Reading a nanobody interface on a HigA antidote protein

The surface this nanobody covers is mostly helical, with leucines and phenylalanines set among charged residues and short loops. It belongs to a HigA family addiction module antidote protein from a Gemmatimonadota bacterium, shown here as a sequence that may be just one domain. All the structures and binding effects below are predicted by computation, and none is measured.

Target: MTGRPAETPPPHPGEKLRGEFVRPLGLTQEGLARRLGISFRRVNEVLNEKRGVTLDTALRLERLFGREAQYWMTLQLAWDLWHARRGELGQAVAREVSPLRPPSSVPGPGDRNLPPESISE

Starting nanobody: QVQLVESGGGVVQTGDSLMLSCTVSGHIPRIFGMGWFRQTPRKQREFVAAIFEIFDKTIYGNSVKGRFTVSRDNAKNMVYLRMNSLKPEDTAVYFCAVNKPGSPLFKSPEGYIYWGQGTQVTVSS

Folding the sequences together gives this model.
């Protein structure tokens, strides 16, 4: 799944938090902030996609909802990579680093062309 | 190992009230939700109600909203379903179940991992 065309950004973790837990359970942002032990502003900004999920937030979400911290961090990673590739960092890297040409033709067994994370969604 | 035992089913008349109980034996972490489903012959299990202790929230299926109330007793590790204004279409086997941790499937049987054996509720015309 993760090899898709990158025409649209992947979902922000806040979109998933909002759609899978906050709305179905009818949670208020203030109630969520209190239960996570973080500020209202921090919750509001994550839910409005103005702030990313950190390891600290991901561990708190795992404790509260049971959804693994790795799930949240994988969403955040995909979001960050999509935007980084399309921004200044991605353009600087393209100017500054050339692909190494692969050695000719005999790949090792098993594999190097896996999809990373390719199982992520 | 977790076991769920429903009780309180029986035969009642249209308009009556009935309260079902679900006793949980074993340890269930408090982040797990507790739900009720019901099933009639020839149909899939229908979501009835659920309570999520850690969020202090209850949710209901559309066909029972306003008539049924789910509640909990944390000290006794029990969950209850109070059914008011019963109708013949409420006739079913009622199952108690535990929501799978981390699952957002709150109203679907796939979101639940431990199930009781069920208790029959029959509502006569």
């Amino acid at each position: 799944m993760t090899g898709r065309p990158a025409e649209t950004p992947p979902p922000h973790p806040g979109e998933k938090l909002r759609g899978e837990f906050v709305r179905p359970l009818g949670l208020t942002q203030e109630g969520l902030a209190r239960r996570l032990g973080i500020s209202f502003r921090r919750v509001n900004e994550v839910l409005n996609e103005k702030r990313g999920v950190t390891l600290d937030t991901a561990l708190r979400l795992e404790r509260l909802f049971g959804r693994e911290a790795q799930y949240w961090m994988t969403l955040q990673l995909a979001w960050d990579l999509w935007h980084a590739r399309r921004g200044e960092l991605g353009q600087a890297v393209a100017r500054e680093v050339s692909p190494l040409r692969p050695p000719s033709s005999v790949p090792g067994p098993g594999d190097r062309n896996l999809p990373p994370e390719s199982i992520s969604e | 190992q977790v076991q769920l035992v429903e009780s309180g089913g029986g035969v009642v008349q249209t308009g009556d009230s009935l309260m079902l109980s679900c006793t949980v034996s074993g340890h269930i972490p408090r982040i797990f939700g507790m739900g009720w489903f019901r099933q009639t012959p020839r149909k899939q299990r229908e979501f009835v109600a659920a309570i999520f202790e850690i969020f202090d929230k209850t949710i209901y299926g559309n066909s029972v909203k306003g008539r049924f109330t789910v509640s909990r007793d944390n000290a006794k590790n029990m969950v209850y379903l109070r059914m008011n204004s019963l109708k013949p279409e409420d006739t079913a086997v009622y199952f108690c179940a535990v929501n799978k941790p981390g699952s957002p499937l709150f109203k679907s049987p796939e979101g639940y991992i431990y199930w009781g054996q069920g208790t029959q509720v029959t509502v006569s015309s």

Numbering runs sequentially along each chain, without an antibody scheme. At the outset, the nanobody's CDR2 loop lies against target Leu25, Leu27, Arg35, Leu64 and Phe65, while CDR3 meets target Glu20, Phe21, Pro24, Leu25 and Phe65. Each mutant is made from the running best and compared with it. Residues belong to the nanobody unless identified as the target's.

1. This mutant has valine in place of Ile54 and asparagine in place of Lys57 in CDR2, and arginine in place of Lys100 in CDR3. Ile54's backbone hydrogen-bonds to target Arg35, Lys57 bonds to the backbone of target Gly26 and rests on Leu27, and Lys100 has no steady contact. Gain, loss or no change? A large predicted gain, making this the running best. Val54 keeps the backbone bond and reaches target Leu27, Asn57 bonds to the backbone of target Leu25, and Arg100 stays free. Phe55 leaves target Leu25, Leu64 and Phe65, while CDR1 joins in: Arg30 bonds to the backbone of target Arg63 and Leu64, and Phe32 meets target Leu25. This rearrangement may explain the gain, but no single mutation can be credited.

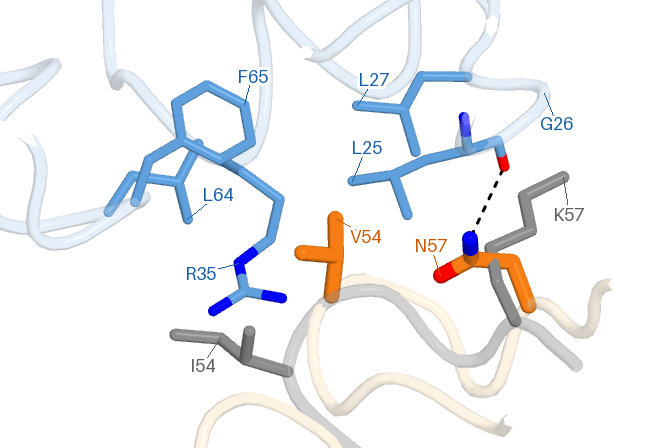
Asparagine in place of Lys57 and valine in place of Ile54 near target Leu25, Leu27 and Arg35, with old side chains gray, new ones orange and target residues blue. Throughout, dashed lines are the polar contacts of just the one model drawn; only those that persist from model to model count as bonds in the text.

2. Isoleucine goes in place of Val54, which touches target Leu27 and bonds to Arg35, and leucine in place of Phe55, now against target Gly31 and Arg35. Does this compromise binding? No, it is a predicted improvement, and both mutations are carried forward. Ile54 keeps its backbone bond and nestles among target Leu27, Arg35, Leu64 and Phe65, while Leu55 covers target Leu27 and Gly31. The two aliphatic side chains probably fit this hydrophobic patch better as a pair.

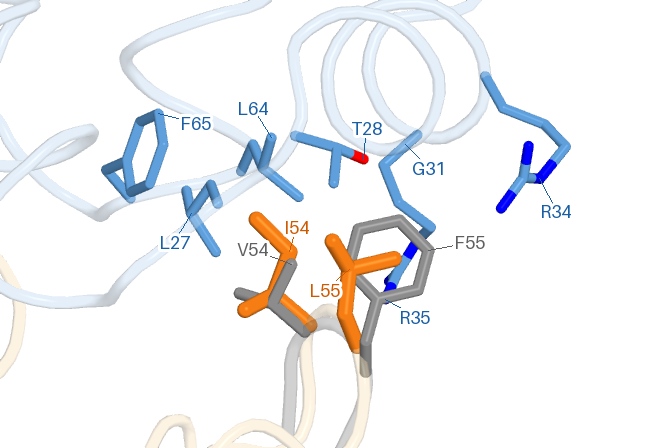
Isoleucine in place of Val54 and leucine in place of Phe55, with target Leu27, Gly31, Arg35, Leu64 and Phe65.

3. Tryptophan stands in place of Asn57, which bonds to the backbone of target Leu25. Is this mutant predicted to bind more strongly? No, it appears far weaker, and Asn57 stays. No reliable bound arrangement emerges. Plausibly, the bulky ring cannot approach the target backbone as a small amide does.

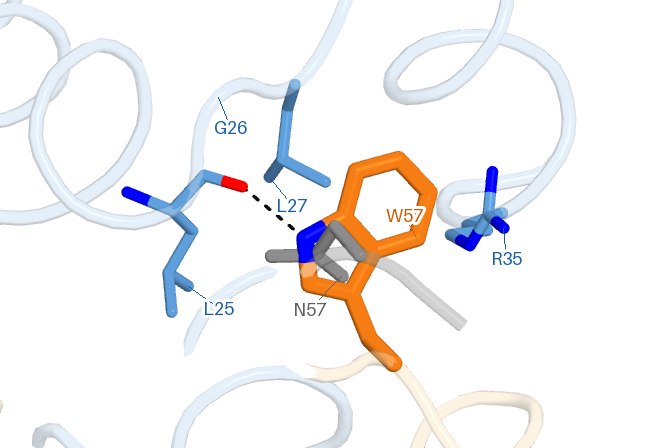
Tryptophan in place of Asn57, near target Leu25, Gly26 and Leu27.

4. Lysine goes in place of Ile54, which sits among target Leu27, Arg35, Leu64 and Phe65, and serine in place of Leu55, which covers target Leu27 and Gly31. True or false: this mutant binds less tightly than the running best. True, by a wide predicted margin, so it is dropped. Its placement is uncertain, but the pair likely sacrifices hydrophobic contact and brings a positive charge near target Arg35.

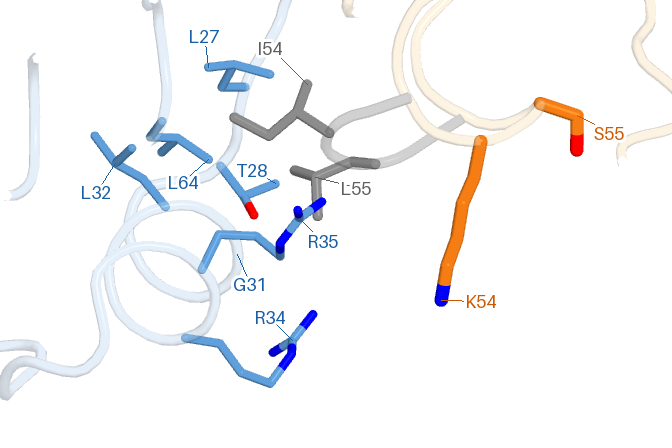
Lysine in place of Ile54 and serine in place of Leu55, laid onto the earlier design's pose by target Leu27, Gly31 and Arg35.

5. Now phenylalanine is in place of Asn57, the partner of target Leu25's backbone. Gain, loss or no change? A large predicted loss, so Asn57 remains. There is no dependable model of this complex. Phenylalanine's side chain cannot donate a hydrogen bond, and together with the tryptophan result this suggests that aromatic rings suit the position poorly.

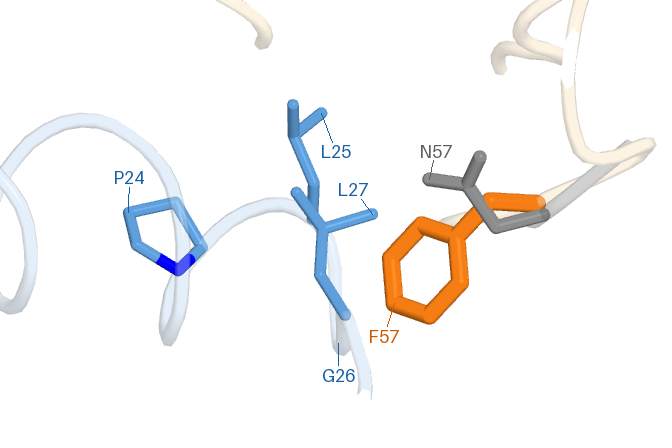
Phenylalanine in place of Asn57, laid onto the earlier design's pose by target Leu25, Gly26 and Leu27.

6. In CDR3, leucine goes in place of Ser103, which only grazes target Phe21. Does this compromise binding? No, the prediction improves, and this mutant becomes the running best. Leu103 merely brushes target Arg67, so although the gain belongs to this mutation, its contacts do not explain it.

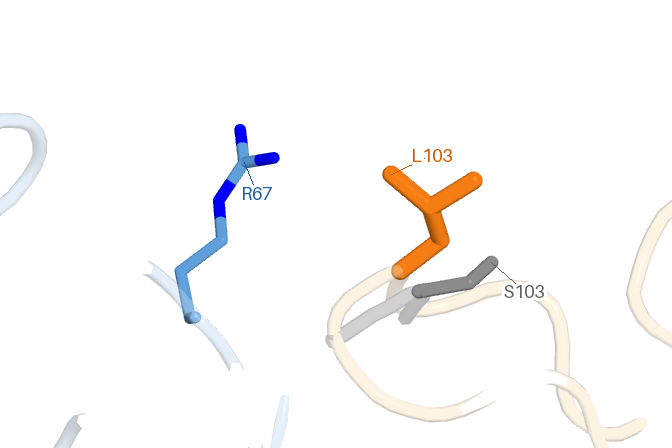
Leucine in place of Ser103, beside target Arg67.

7. This mutant has tryptophan in place of Phe52, methionine in place of Ile54 and tyrosine in place of Leu55. The old residues touch, respectively, target Leu25, the patch around target Leu64 and Phe65, and target Leu27 and Gly31. Is it predicted to bind more strongly? No, far more weakly, and it is set aside. It finds no convincing position on the target. Larger or longer side chains may crowd CDR2, though their separate effects are unknown.

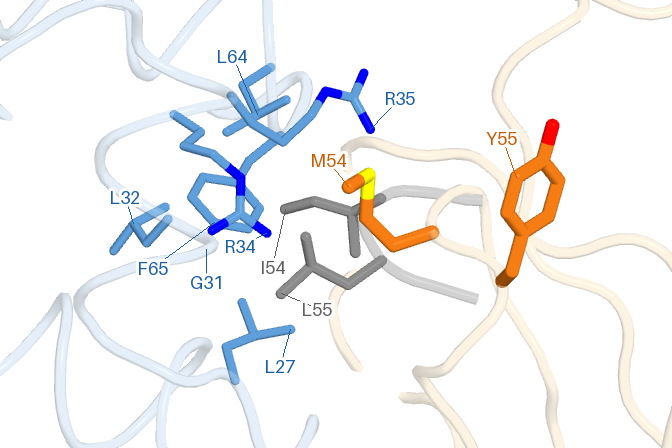
Methionine in place of Ile54 and tyrosine in place of Leu55, laid onto the earlier design's pose by target Leu27, Arg35 and Leu64.

8. Phenylalanine returns in place of Leu55, which lies on target Leu27 and Gly31, and leucine goes in place of Asn99, which has no steady contact. True or false: this mutant binds less tightly. True, it is predicted to be much weaker, and neither mutation is kept. Phe55 meets target Gly31 and Arg35, and Leu99 remains out of contact. Glu53 and Ile54 lose their backbone bonds to target Arg35, Phe32 slides from target Leu25 to Gly66, and Arg30 nears the like charges of target Arg35 and Arg63. The interface seems to have shifted, and either mutation could be responsible.

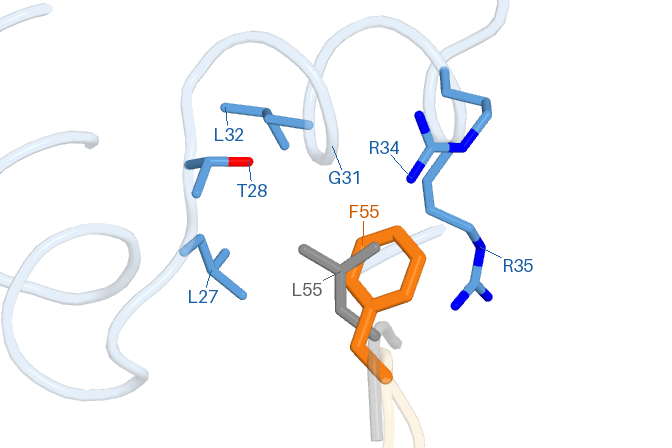
Phenylalanine in place of Leu55, near target Leu27, Gly31 and Arg35.

9. Here tyrosine is in place of Phe52, glycine in place of Leu103 and leucine in place of Pro104. Phe52 rests on target Leu25, Leu103 brushes target Arg67, and Pro104 lies against target Glu20. Gain, loss or no change? A large predicted loss, leaving the running best unchanged. The bound arrangement is unresolved. Adding glycine while removing proline may loosen CDR3, and the new hydroxyl may also matter.

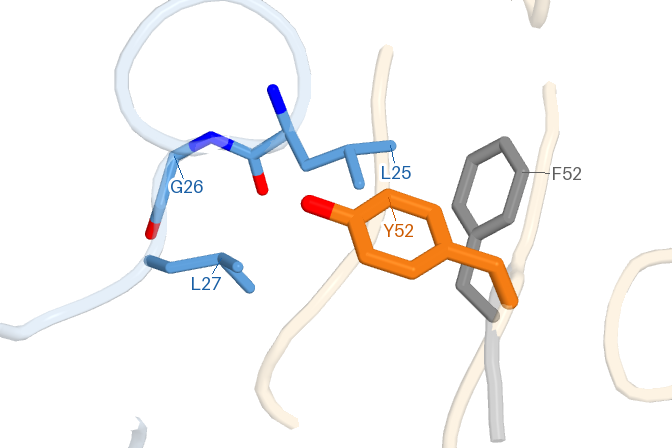
Tyrosine in place of Phe52, laid onto the earlier design's pose by target Leu25, Gly26 and Leu27.

10. Valine goes in place of Ile54, lysine in place of Asn57 and isoleucine in place of Leu103. Ile54 fills the hydrophobic patch, Asn57 bonds to target Leu25 and touches Leu27, and Leu103 skims target Arg67. Does this compromise binding? Yes, severely in the prediction, so all three are discarded. Val54 keeps only its backbone bond, Lys57 bonds to target Gly26 while touching Leu27, and Ile103 still skims target Arg67. Leu55 reaches target Leu64 and Phe65, but Arg30 loses its backbone partners and Phe32 leaves target Leu25. This resembles the starting interface, hinting that residue 57 influences how CDR1 sits.

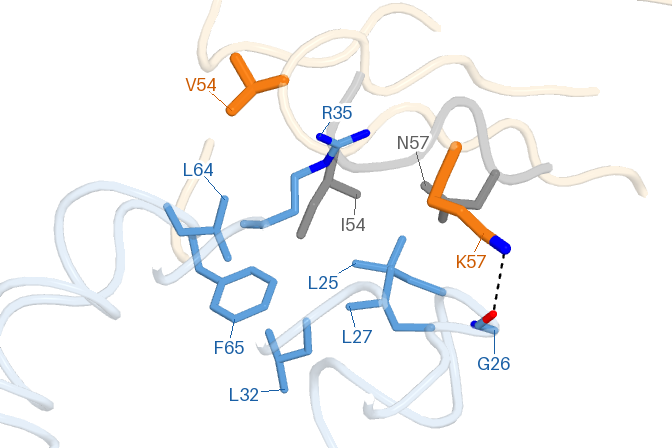
Valine in place of Ile54 and lysine in place of Asn57, with target Leu25, Gly26, Leu27 and Arg35.

11. This mutant has serine in place of Arg30, alanine in place of Gly102 and lysine in place of Leu103. Arg30 bonds to the backbone of target Arg63 and Leu64, Gly102 pairs backbone to backbone with target Phe65, and Leu103 grazes target Arg67. Is it predicted to bind more strongly? No, far more weakly, and it is not kept. Ser30 and Lys103 make no steady contact, and Ala102 only brushes target Gly66 and Arg67. Pro104 gains target Phe21, but Glu53 loses its salt bridge to target Arg35. The missing polar links probably account for much of the drop.

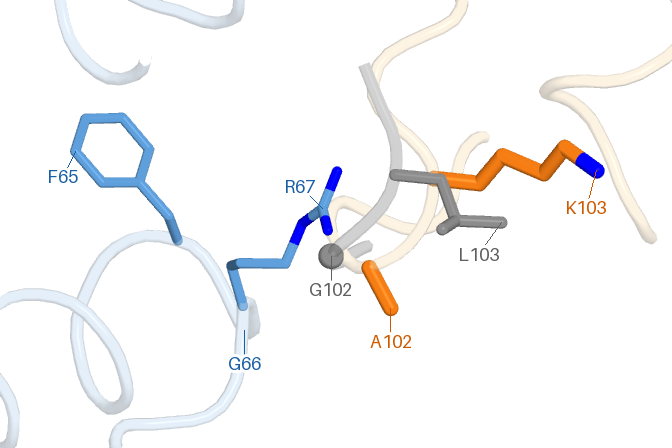
Alanine in place of Gly102 and lysine in place of Leu103, near target Phe65, Gly66 and Arg67.

12. Tyrosine goes in place of Arg30, which bonds to target Arg63 and Leu64, with valine in place of Phe52 and phenylalanine in place of Ile59, where both old residues touch target Leu25. True or false: this mutant binds less tightly. True, far less in the prediction, so it is dropped. Without a trustworthy pose, one can only suspect lost backbone bonds and a poorer fit around target Leu25.

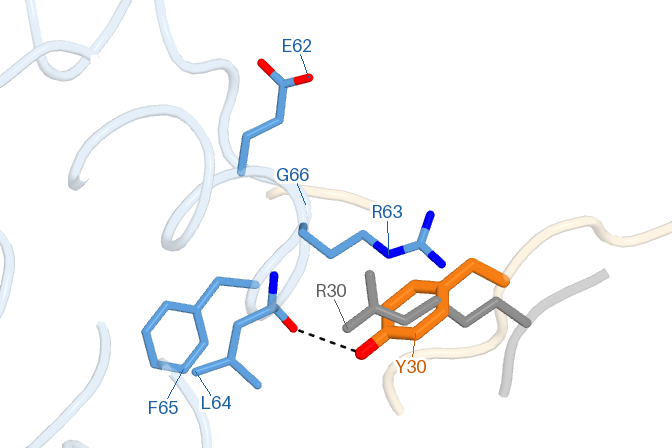
Tyrosine in place of Arg30, near target Arg63, Leu64 and Phe65.

13. Aspartate stands in place of Pro101, which lightly touches target Phe65. Gain, loss or no change? A large predicted loss, and proline stays. Asp101 only grazes target Phe65 and Gly66, and Glu53's salt bridge to target Arg35 disappears. Proline may hold CDR3 in shape, or a charge may be unwelcome beside the target's aromatic ring.

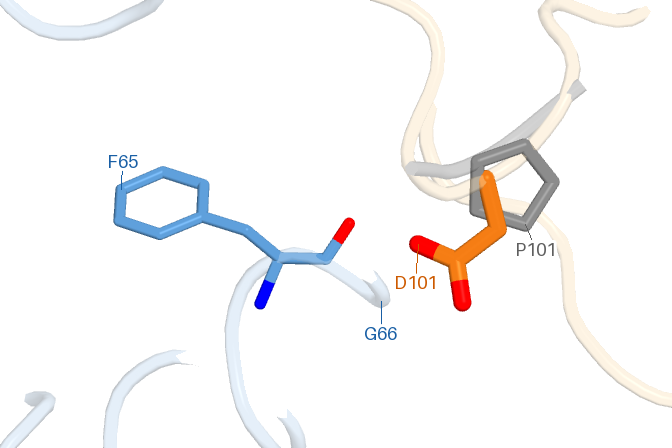
Aspartate in place of Pro101, beside target Phe65 and Gly66.

14. Methionine goes in place of Ile59, which rests against target Leu25. Does this compromise binding? Yes, it is predicted to weaken it, so Ile59 is retained. Met59 reaches target Pro24 as well as Leu25, and Gly102's backbone gains a bond to target Arg67, but Arg30 loses its bond to target Leu64. Extra contacts need not help, and the more flexible methionine may seat the nanobody less well.

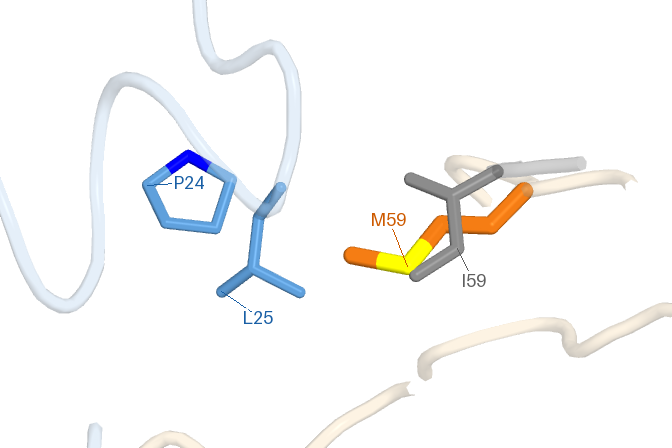
Methionine in place of Ile59, with target Pro24 and Leu25.

15. This mutant has tyrosine in place of Arg30, the partner of the backbone at target Arg63 and Leu64, and serine in place of Phe52, which covers target Leu25. Is it predicted to bind more strongly? No, far more weakly, and it is discarded. Its placement is unreliable. Tyrosine probably cannot reproduce arginine's hydrogen bonding, and serine offers little hydrophobic surface, but neither is tested alone.

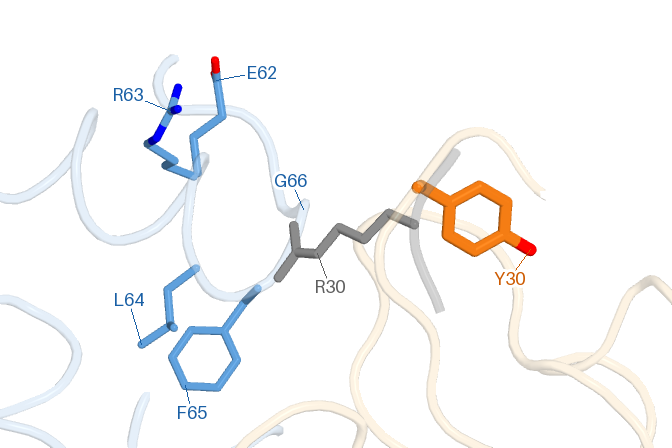
Tyrosine in place of Arg30, laid onto the earlier design's pose by target Arg63 and Leu64.

16. Glycine goes in place of Asn57, proline in place of Ile59 and tryptophan in place of Phe106. All three old residues meet target Leu25, with Asn57 also touching target Leu27, and Phe106 target Phe21 and Pro24. True or false: this mutant binds less tightly. True, with a large predicted drop, so nothing is carried forward. No credible complex forms in the model. Glycine removes the amide, proline may distort the backbone, and tryptophan may be too large.

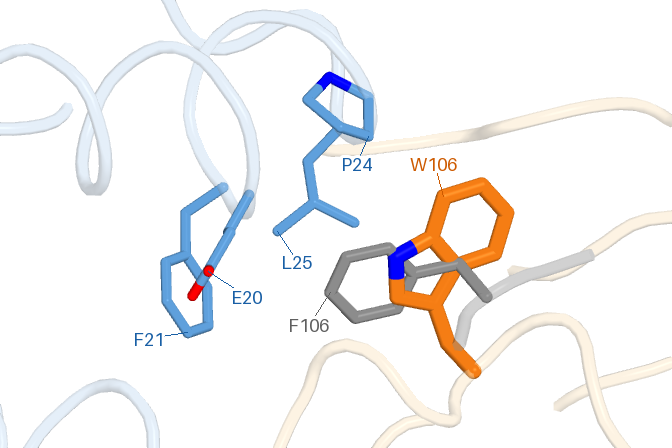
Tryptophan in place of Phe106, near target Phe21, Pro24 and Leu25.

17. Glutamate stands in place of Leu55, which covers target Leu27 and Gly31, and tyrosine in place of Pro104, which lies against target Glu20. Gain, loss or no change? A large predicted loss, and the running best stands. The new contacts cannot be read with confidence. Despite the target's nearby arginines, a charge may suit this nonpolar spot poorly, and losing proline may also reshape CDR3.

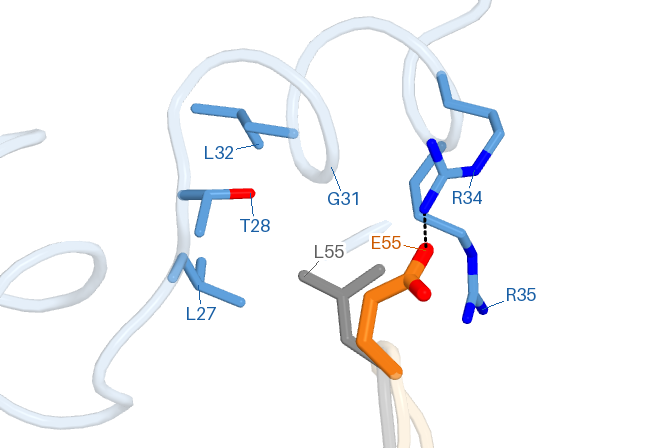
Glutamate in place of Leu55, near target Leu27, Gly31, Arg34 and Arg35.

The overall best is mutant 6, which has a confidently modelled interface and is predicted to bind far better than the start. It carries leucine in place of Phe55, asparagine in place of Lys57, arginine in place of Lys100 and leucine in place of Ser103, with position 54 back at isoleucine.

Final nanobody: QVQLVESGGGVVQTGDSLMLSCTVSGHIPRIFGMGWFRQTPRKQREFVAAIFEILDNTIYGNSVKGRFTVSRDNAKNMVYLRMNSLKPEDTAVYFCAVNRPGLPLFKSPEGYIYWGQGTQVTVSS

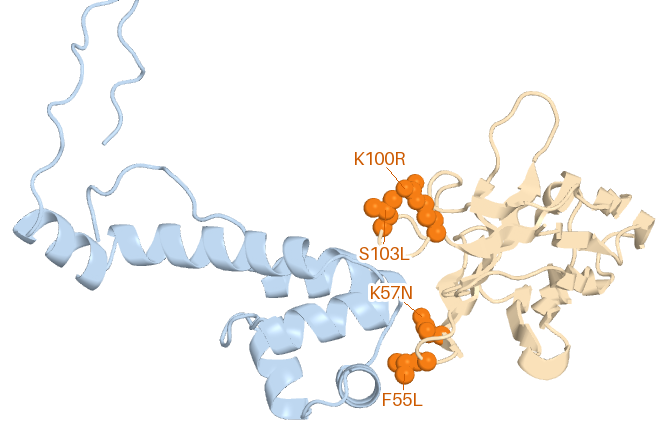
The whole final complex, with the target pale blue, the nanobody pale orange and side chains that differ from the start as orange spheres.

For this target, the predictions favor a closely fitted hydrophobic core. Aliphatic Ile54 and Leu55 cover target Leu27, with Ile54 extending to target Leu64 and Phe65. Aromatic Phe32, Phe52 and Phe106 and branched Ile59 gather around target Leu25, and Pro104 rests on target Glu20.

They also favor polar links around that core. Arg30's long donor side chain reaches the backbone of target Arg63 and Leu64, and Asn57's small amide suits the backbone of target Leu25. Acidic Glu53 and the CDR2 backbone hold target Arg35, while Gly102 pairs with target Phe65. Leucine is preferred to serine at 103, for reasons the contacts leave open.

The clearest things to avoid, each tested alone, are tryptophan or phenylalanine at 57, aspartate at 101 and methionine at 59. Polar or bulky replacements at 54 and 55, and replacements for Arg30, Phe52 or Pro104, are also disfavored in the predictions, though that evidence comes only from combined mutations.